The binder covers a largely helical surface of a DUF7691 domain-containing protein from Actinomycetes, where acidic side chains lie among small and medium-sized hydrophobic ones. It is an antibody Fv made of a heavy chain (HC) and a light chain (LC) variable domain. All structures here are computed, and every effect on binding is a prediction drawn from them, not a measurement.

Target sequence: MSYTLAFYTAPLDELTARLEEQGDKGDTEVVAKRAVEFLRELGAPVDAVDHSSAGGEWFRDHFVDEVLGGLIGRDTAAHLVERPLAGTQWSGYPSMGWLTRDEVAAAVAALDEAGDEPLADADDPESEEMLELVNDILHMAAETGQDVVTVYS

Starting design: VH: EVKLVESGGGLVQPGGSLKLSCATSGFTFSDYWMYWVRQNSEKRLEWVAFILPNGLQKFYADIVKGRFTISRDNAKNTLYLQMSRLKSEDTAMYYCTRYKVEYKFKKKKLEVIEDWGQGTLVTVSA VL: DIQMTQTTSSLSASLGDRVTISCRASQDIYGLLNWYQQKPDGTVKLLIFYAKRLYSGVPSRFSGSGSGTDYSLTISNLEQEDIATYFCQQFFTSERTFGGGTKLEIL

Predicted starting complex, target first:
Amino acid sequence: MSYTLAFYTAPLDELTARLEEQGDKGDTEVVAKRAVEFLRELGAPVDAVDHSSAGGEWFRDHFVDEVLGGLIGRDTAAHLVERPLAGTQWSGYPSMGWLTRDEVAAAVAALDEAGDEPLADADDPESEEMLELVNDILHMAAETGQDVVTVYS
Amino acid sequence: EVKLVESGGGLVQPGGSLKLSCATSGFTFSDYWMYWVRQNSEKRLEWVAFILPNGLQKFYADIVKGRFTISRDNAKNTLYLQMSRLKSEDTAMYYCTRYKVEYKFKKKKLEVIEDWGQGTLVTVSA
Amino acid sequence: DIQMTQTTSSLSASLGDRVTISCRASQDIYGLLNWYQQKPDGTVKLLIFYAKRLYSGVPSRFSGSGSGTDYSLTISNLEQEDIATYFCQQFFTSERTFGGGTKLEIL
């Protein structure tokens, strides 16, 4: 079993409005599928990263909370992967996250500030690969003035 | 050696059209963001248009929206700017620019690569 | 649109001086600001990216600072080669707006 974190740039306000028009409130899987349909109409899929089911705890507890959270802030890192949207609360799987363009800009600035301090532990190739992808996506969104929306499924 | 060589500039009447090209070599063109930037006779720099590496996302300054089209041919390593309904305000030196940002995890360091061409002059005059 | 204002259009200084060039954004740009140097021959080069990071090969006498809406480029120990026009540029929005430029002349 594998998990995918898919990234989109999209106008968050329009996505939210479309999800609210649907009126669904109960089934997170249905809401996530609808959100993906709207994201493909409103925005663009940017990229996706896969990891195995054995990496699920590694992904949330190590990569998101410790690695990414240590660079851009724990709340920002958590919100990138999981954040309430249009009245929907997520329970880990599926989940959706998002950052506004202002929050994306702040995250990019934080990544640059972190670059003045050497990493104490350089032996983490899985985090390195995933952070390079996340960095590329956040910089693209920041420099194009776009919100970021993610779907973890 | 990185090269960005603009061409296609010239004298054109208001309402006319021109297509600019930027031939590139010395780097992997398809990895880079590409821009057109212009400088008018008053030396003001203006960003014109920009296109992402895969050619699908394109962005334009408001003053050129609907009149200019940016495109790229990754097989030919060439960037284009199709300009239509030209106005006297479009008179400028037009520069082609490459851009890339990388984050090196082990070094915790951003690396930026940006280079400009020499420009091609567009003159819009009755 | 985000307006980028460089209120000083021309600045004169002597070799060895320290000068500061200011740039103001009409709203917060979160440090997403570049500084460019344009030499008299028309050549444009990136000096500073993300408000304070030196571009590769740029002498350490150049430095950038600022946050929010107010940004500065500082040049220490001016040299003859620093005769140029200096532009700021925001890239927080896709408009990527430039300031009007500050021309530096050395007496």

Numbering runs sequentially along each chain and follows no antibody scheme. Binder residues are marked HC or LC, and unmarked residues belong to the target. Each step mutates the template, the best design so far, and is compared with it.

The first step, HC Y99P, is predicted to make binding far worse. In the template this CDR-H3 tyrosine lies against E143 and hydrogen-bonds to it. Proline has no hydrogen-bond donor and restricts the backbone, either of which could explain the loss, but the variant cannot be placed reliably on the target. The template is unchanged.

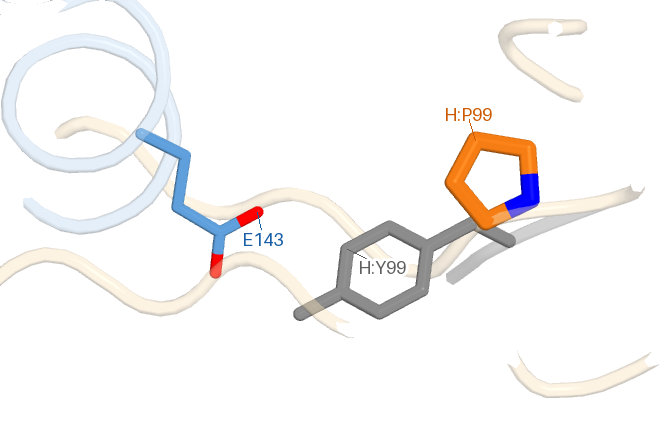
HC Y99P near E143, with the variant laid onto the template's pose; in close-ups the old side chain is gray, the new one orange and target residues blue. Here and below, any dashes link polar atoms that lie close in one sampled model; only those that persist from model to model count as bonds in the text.

Incorporating HC Y99M/LC Y30R is predicted to reduce affinity sharply, and the pair is dropped. Methionine cannot reproduce the tyrosine's hydrogen bond to E143, while arginine replaces a CDR-L1 ring that rests on D102 and A105. A positive charge might seem to suit D102, but no dependable binding mode emerges, and the two effects cannot be separated.

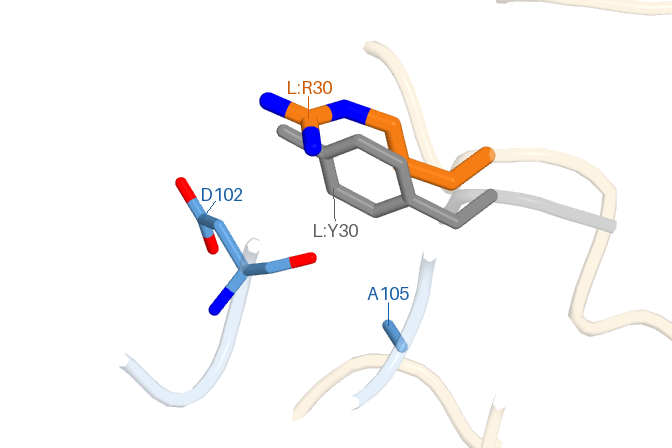
LC Y30R beside D102 and A105, with the variant laid onto the template's pose.

HC L52Q/V101T seems to hurt modelled binding badly and is also set aside. HC L52 in CDR-H2 contacts M140, and HC V101 in CDR-H3 contacts H139. Both replacements are more polar and may fit less well against this helix, although the variant's placement is too uncertain to show it.

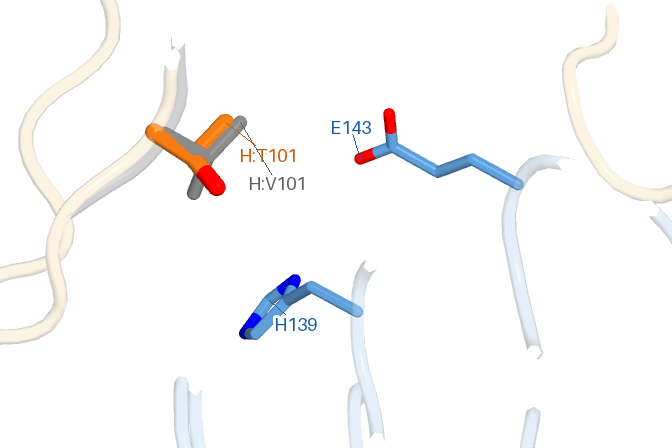
HC V101T near H139 and E143, superimposed on the template's pose.

Between LC Y30F/L32A and the template, the predicted advantage goes to the template by a wide margin. LC Y30 loses its hydroxyl near D102, and LC L32 loses most of the side chain that meets A105. Thinner coverage by CDR-L1 is a plausible cause, but there is no trustworthy pose to confirm it.

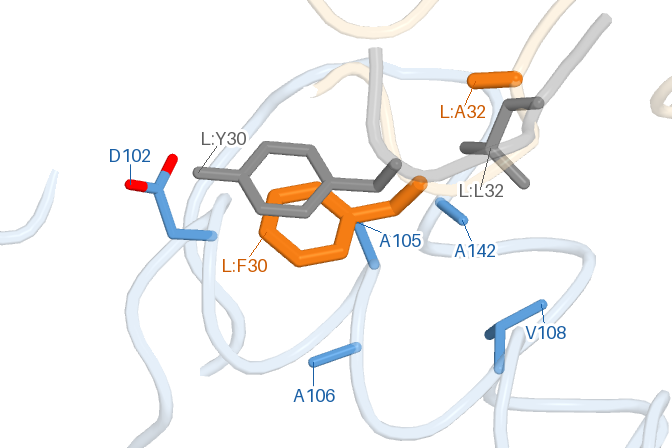
LC Y30F/L32A with D102, A105, A106, V108 and A142.

The HC Y99F/L110F variant is expected to bind much less tightly than the template and is not kept. HC F99 retains a ring but lacks the hydroxyl to offer E143, and HC F110 adds bulk where leucine meets D112 and H139. Either could be responsible, as the model again fails to settle on a binding mode.

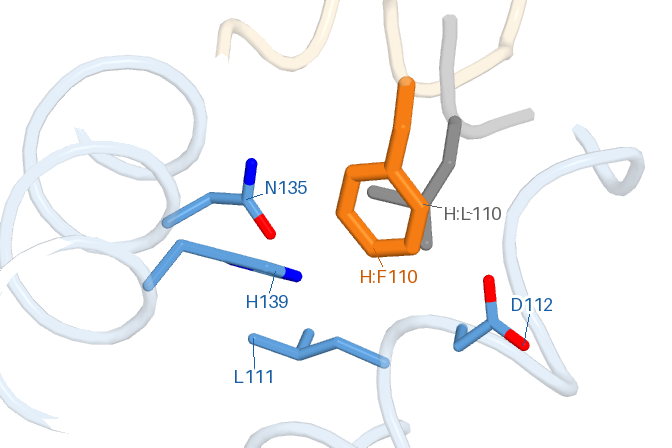
HC L110F among L111, D112, N135 and H139.

If we introduce LC R53H, the prediction is tighter binding. The CDR-L2 arginine forms a salt bridge with D112, whereas histidine stays against that aspartate and hydrogen-bonds to it. A compact, less flexible partner may suit this spot better than a long charged one. This variant becomes the template.

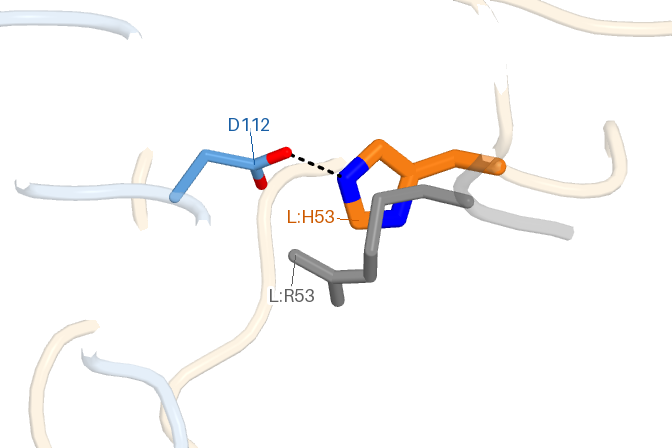
LC R53H beside D112.

For HC F105L/L110K, the predicted result is better binding. In the current template HC F105 contacts L119, L131 and E132; leucine keeps L131 and makes a backbone hydrogen bond to E132. At HC position 110, a leucine resting on H139 gives way to a lysine salt-bridged to D112, a reasonable match for an acidic patch. Contacts of HC K108 with P118 and LC Y50 with V108 are lost. Both mutations are carried forward, and neither can be credited alone.

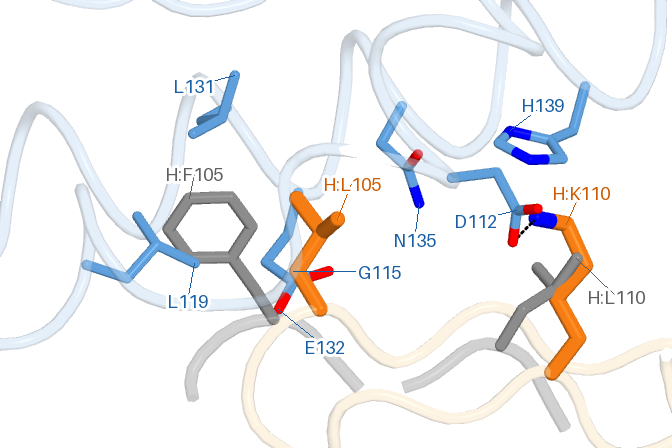
HC F105L/L110K with D112, L119, L131, E132 and H139 among the surrounding target residues.

Incorporating HC P53G is not expected to alter affinity appreciably. Neither proline nor glycine holds a steady contact with the target at this CDR-H2 position. Elsewhere HC K108 reaches G115 and HC K110 gains a hydrogen bond to H139, without evident benefit, so the template keeps its proline.

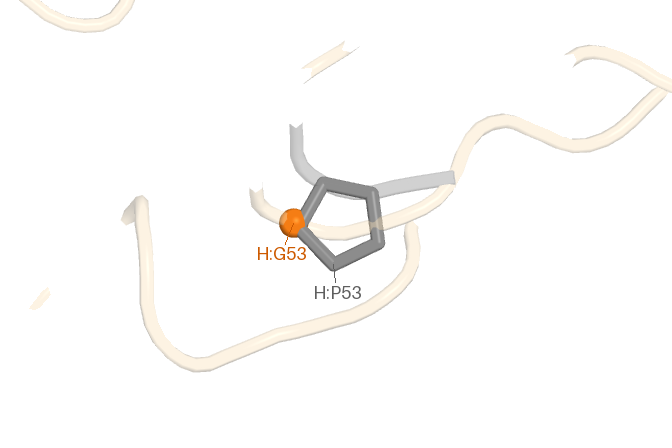
HC P53G, with no target residue close enough to be drawn.

LC L32F/Y50T appears to weaken computed binding severely and is discarded. Phenylalanine sits against A105, V108 and A142, where LC L32 only grazes the alanines. Threonine, however, loses the hold that LC Y50 has on H139 and E143, including the hydrogen bond to E143. The LC Y30 hydrogen bond to D102 and the LC K52 salt bridge with D112 also disappear. The added hydrophobic contact apparently cannot offset these losses.

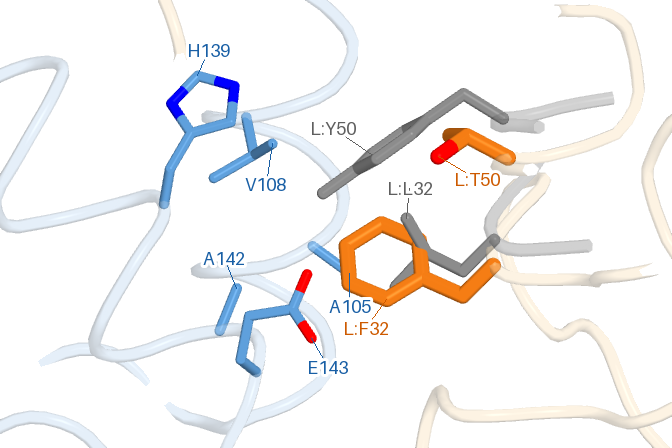
LC L32F/Y50T with A105, V108, H139, A142 and E143.

Comparing HC L105F/LC Y30K with the template, predicted binding strongly favors the template. HC L105 engages L131 and E132, while LC Y30 hydrogen-bonds to D102 and covers A105 and A106; the variant's contacts cannot be assigned with confidence. Earlier templates accommodate HC F105, so suspicion falls on losing the tyrosine, though this step does not isolate it.

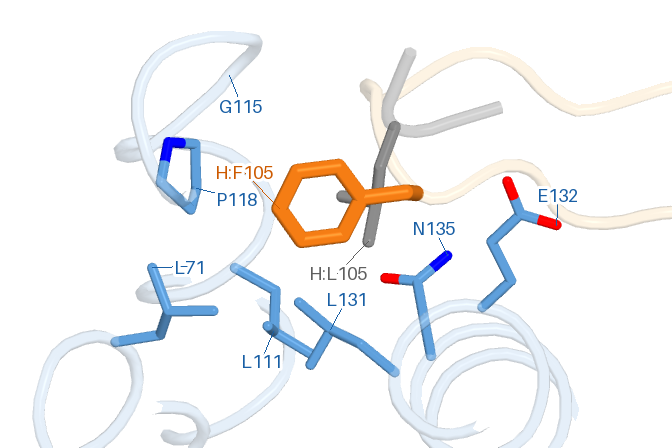
HC L105F with L71, L111, G115, P118, L131, E132 and N135.

The LC Y50F/K52L variant is modelled to bind far less tightly than the template, which stands. Phenylalanine still meets H139 but lets go of E143, and leucine gives up the salt bridges of LC K52 with D112 and E113. Hydrogen bonds from LC Y30 to D102 and LC H53 to D112 go too. Removing polar partners from these carboxylates probably costs more than is recovered elsewhere, for example by a new salt bridge between LC R96 and E143.

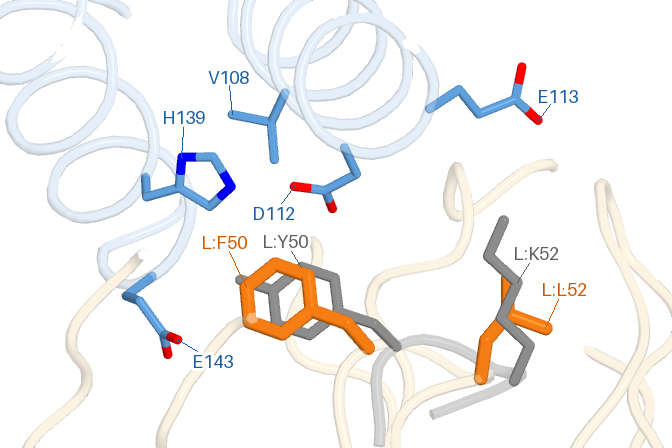
LC Y50F/K52L with V108, D112, E113, H139 and E143.

With HC V101P/LC F92L introduced, we expect tighter binding. Proline, like the valine before it, only brushes E143. In CDR-L3, leucine keeps the phenylalanine's contact with R101 but not those with D102 and A105. These local contacts do not explain the gain. Proline may help shape CDR-H3, since HC K108 now meets G115 and HC K110 lies against D112 and hydrogen-bonds to H139, but similar shifts bring no benefit with HC P53G. Both mutations enter the template.

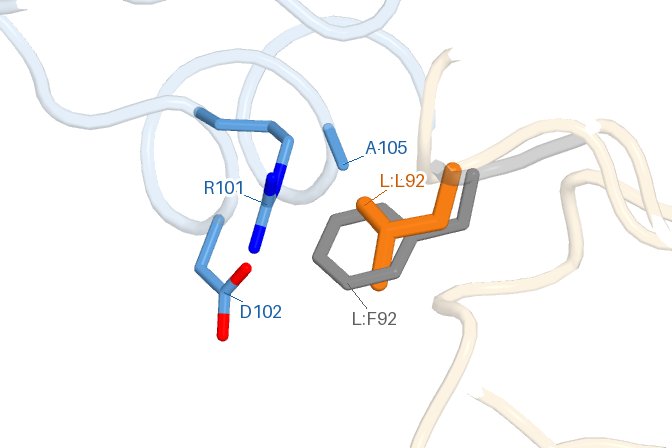
LC F92L with R101, D102 and A105.

HC L52D/Y99R, in short, is predicted to bind worse and is not retained. Aspartate loses the leucine's marginal contact with M140 and T144 and adds negative charge near an acidic surface. Arginine trades the tyrosine's packing and hydrogen bond for a salt bridge with E143. Meanwhile E143 loses its contact with HC W33 and its hydrogen bond from LC Y50, and HC F59 leaves T144. Charge pairing may be a poor substitute for the aromatic setting around this glutamate.

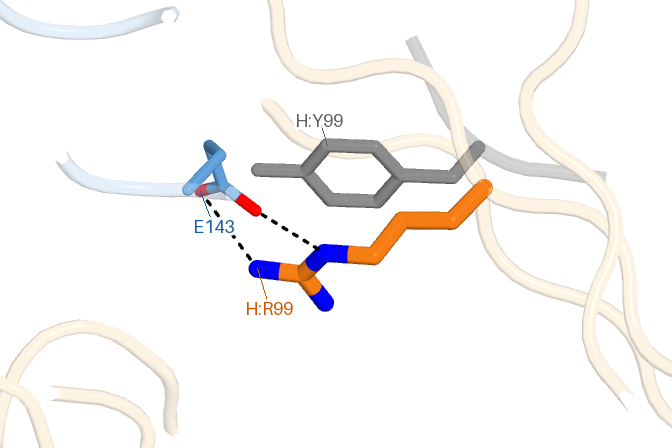
HC Y99R beside E143.

Incorporating HC Q57Y leaves predicted affinity about where it is. The CDR-H2 glutamine hydrogen-bonds to T9 and touches A44, whereas tyrosine lies over A44 and P45. The exchange of a polar contact for extra packing seems roughly even, and the template keeps glutamine.

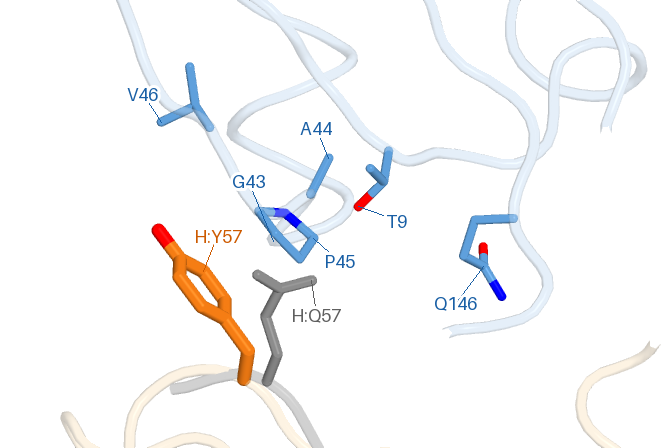
HC Q57Y with T9, G43, A44, P45, V46 and Q146.

LC Y50F/R96Q seems to hurt binding in the model and is left out. Glutamine preserves the hydrogen bond that LC R96 makes to the backbone of E143. Phenylalanine stays on V108 and H139 but again releases E143, and the LC Y30 hydrogen bond to D102 lapses. The missing hydroxyl is the likelier cause, although the lost positive charge may contribute.

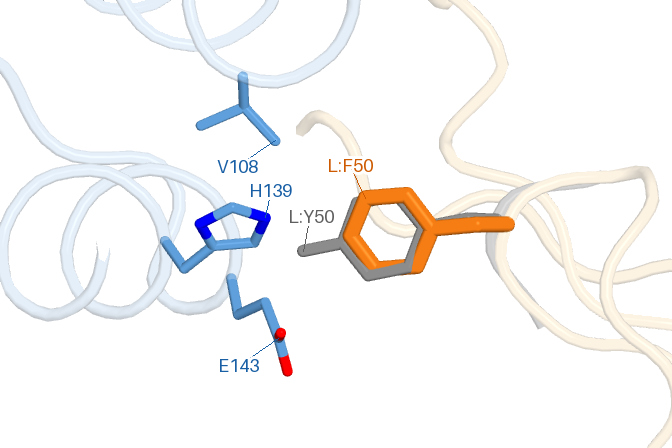
LC Y50F with V108, H139 and E143.

LC L92G against the template is a predicted tie. Glycine gives up the leucine's contact with R101, while LC Y30 parts from D102 and LC L32 from A142. HC Q57 gains a hydrogen bond to Q146. The lost contacts may therefore be minor or compensated, and the template is retained.

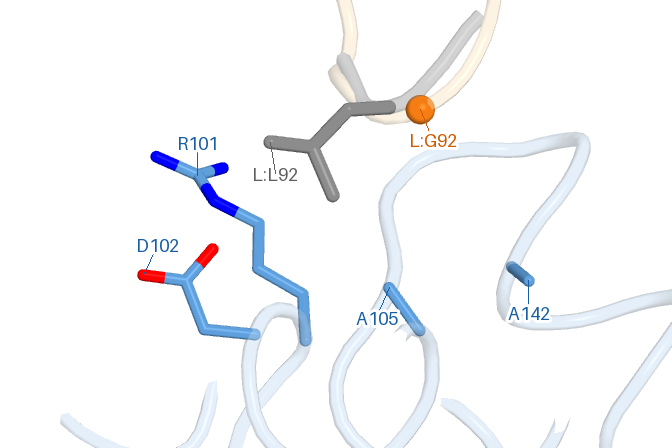
LC L92G with R101, D102, A105 and A142.

The best design overall combines HC V101P/F105L/L110K with LC R53H/F92L. It is predicted to bind far better than the starting design, and its interface is modelled with confidence.

Final design: VH: EVKLVESGGGLVQPGGSLKLSCATSGFTFSDYWMYWVRQNSEKRLEWVAFILPNGLQKFYADIVKGRFTISRDNAKNTLYLQMSRLKSEDTAMYYCTRYKPEYKLKKKKKEVIEDWGQGTLVTVSA VL: DIQMTQTTSSLSASLGDRVTISCRASQDIYGLLNWYQQKPDGTVKLLIFYAKHLYSGVPSRFSGSGSGTDYSLTISNLEQEDIATYFCQQFLTSERTFGGGTKLEIL

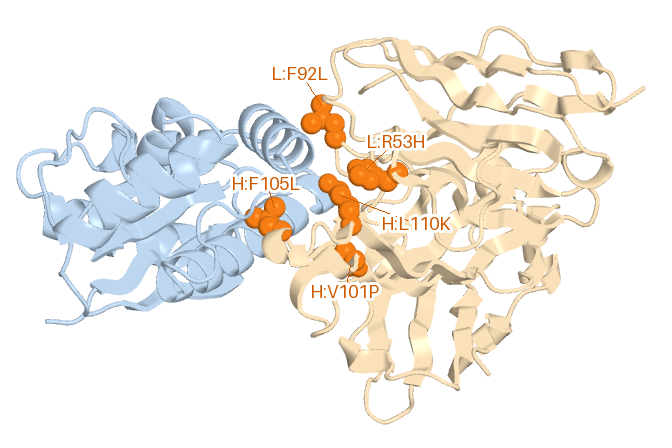
The whole final complex, with the target pale blue, the binder pale orange and side chains that differ from the start as orange spheres.

The predictions favor a binder that surrounds E143 with aromatic rings and hydrogen-bond donors. In the final design HC Y99, HC Y103 and LC Y50 hydrogen-bond to it, HC W33 and LC F91 flank it, and HC F50 and HC F59 cover the adjacent T144. At the acidic D112 and E113, the predictions favor polar or cationic partners: LC K52, HC K110 and LC H53, the last being the only substitution computed to help on its own. Hydrophobic side chains suit the nearby helical faces, with HC L105 against L111 and L131, and LC Y30 and LC L32 over A105. Proline is accommodated at HC position 101, while HC positions 53 and 57 and LC position 92 tolerate the alternatives tried.

The predictions argue against replacing HC Y99, LC Y50 or LC Y30, even with phenylalanine, and against removing the charge of LC K52 or making HC L52 polar. Apart from HC Y99P, these cautions rest on paired mutations, so the share of each position remains an inference.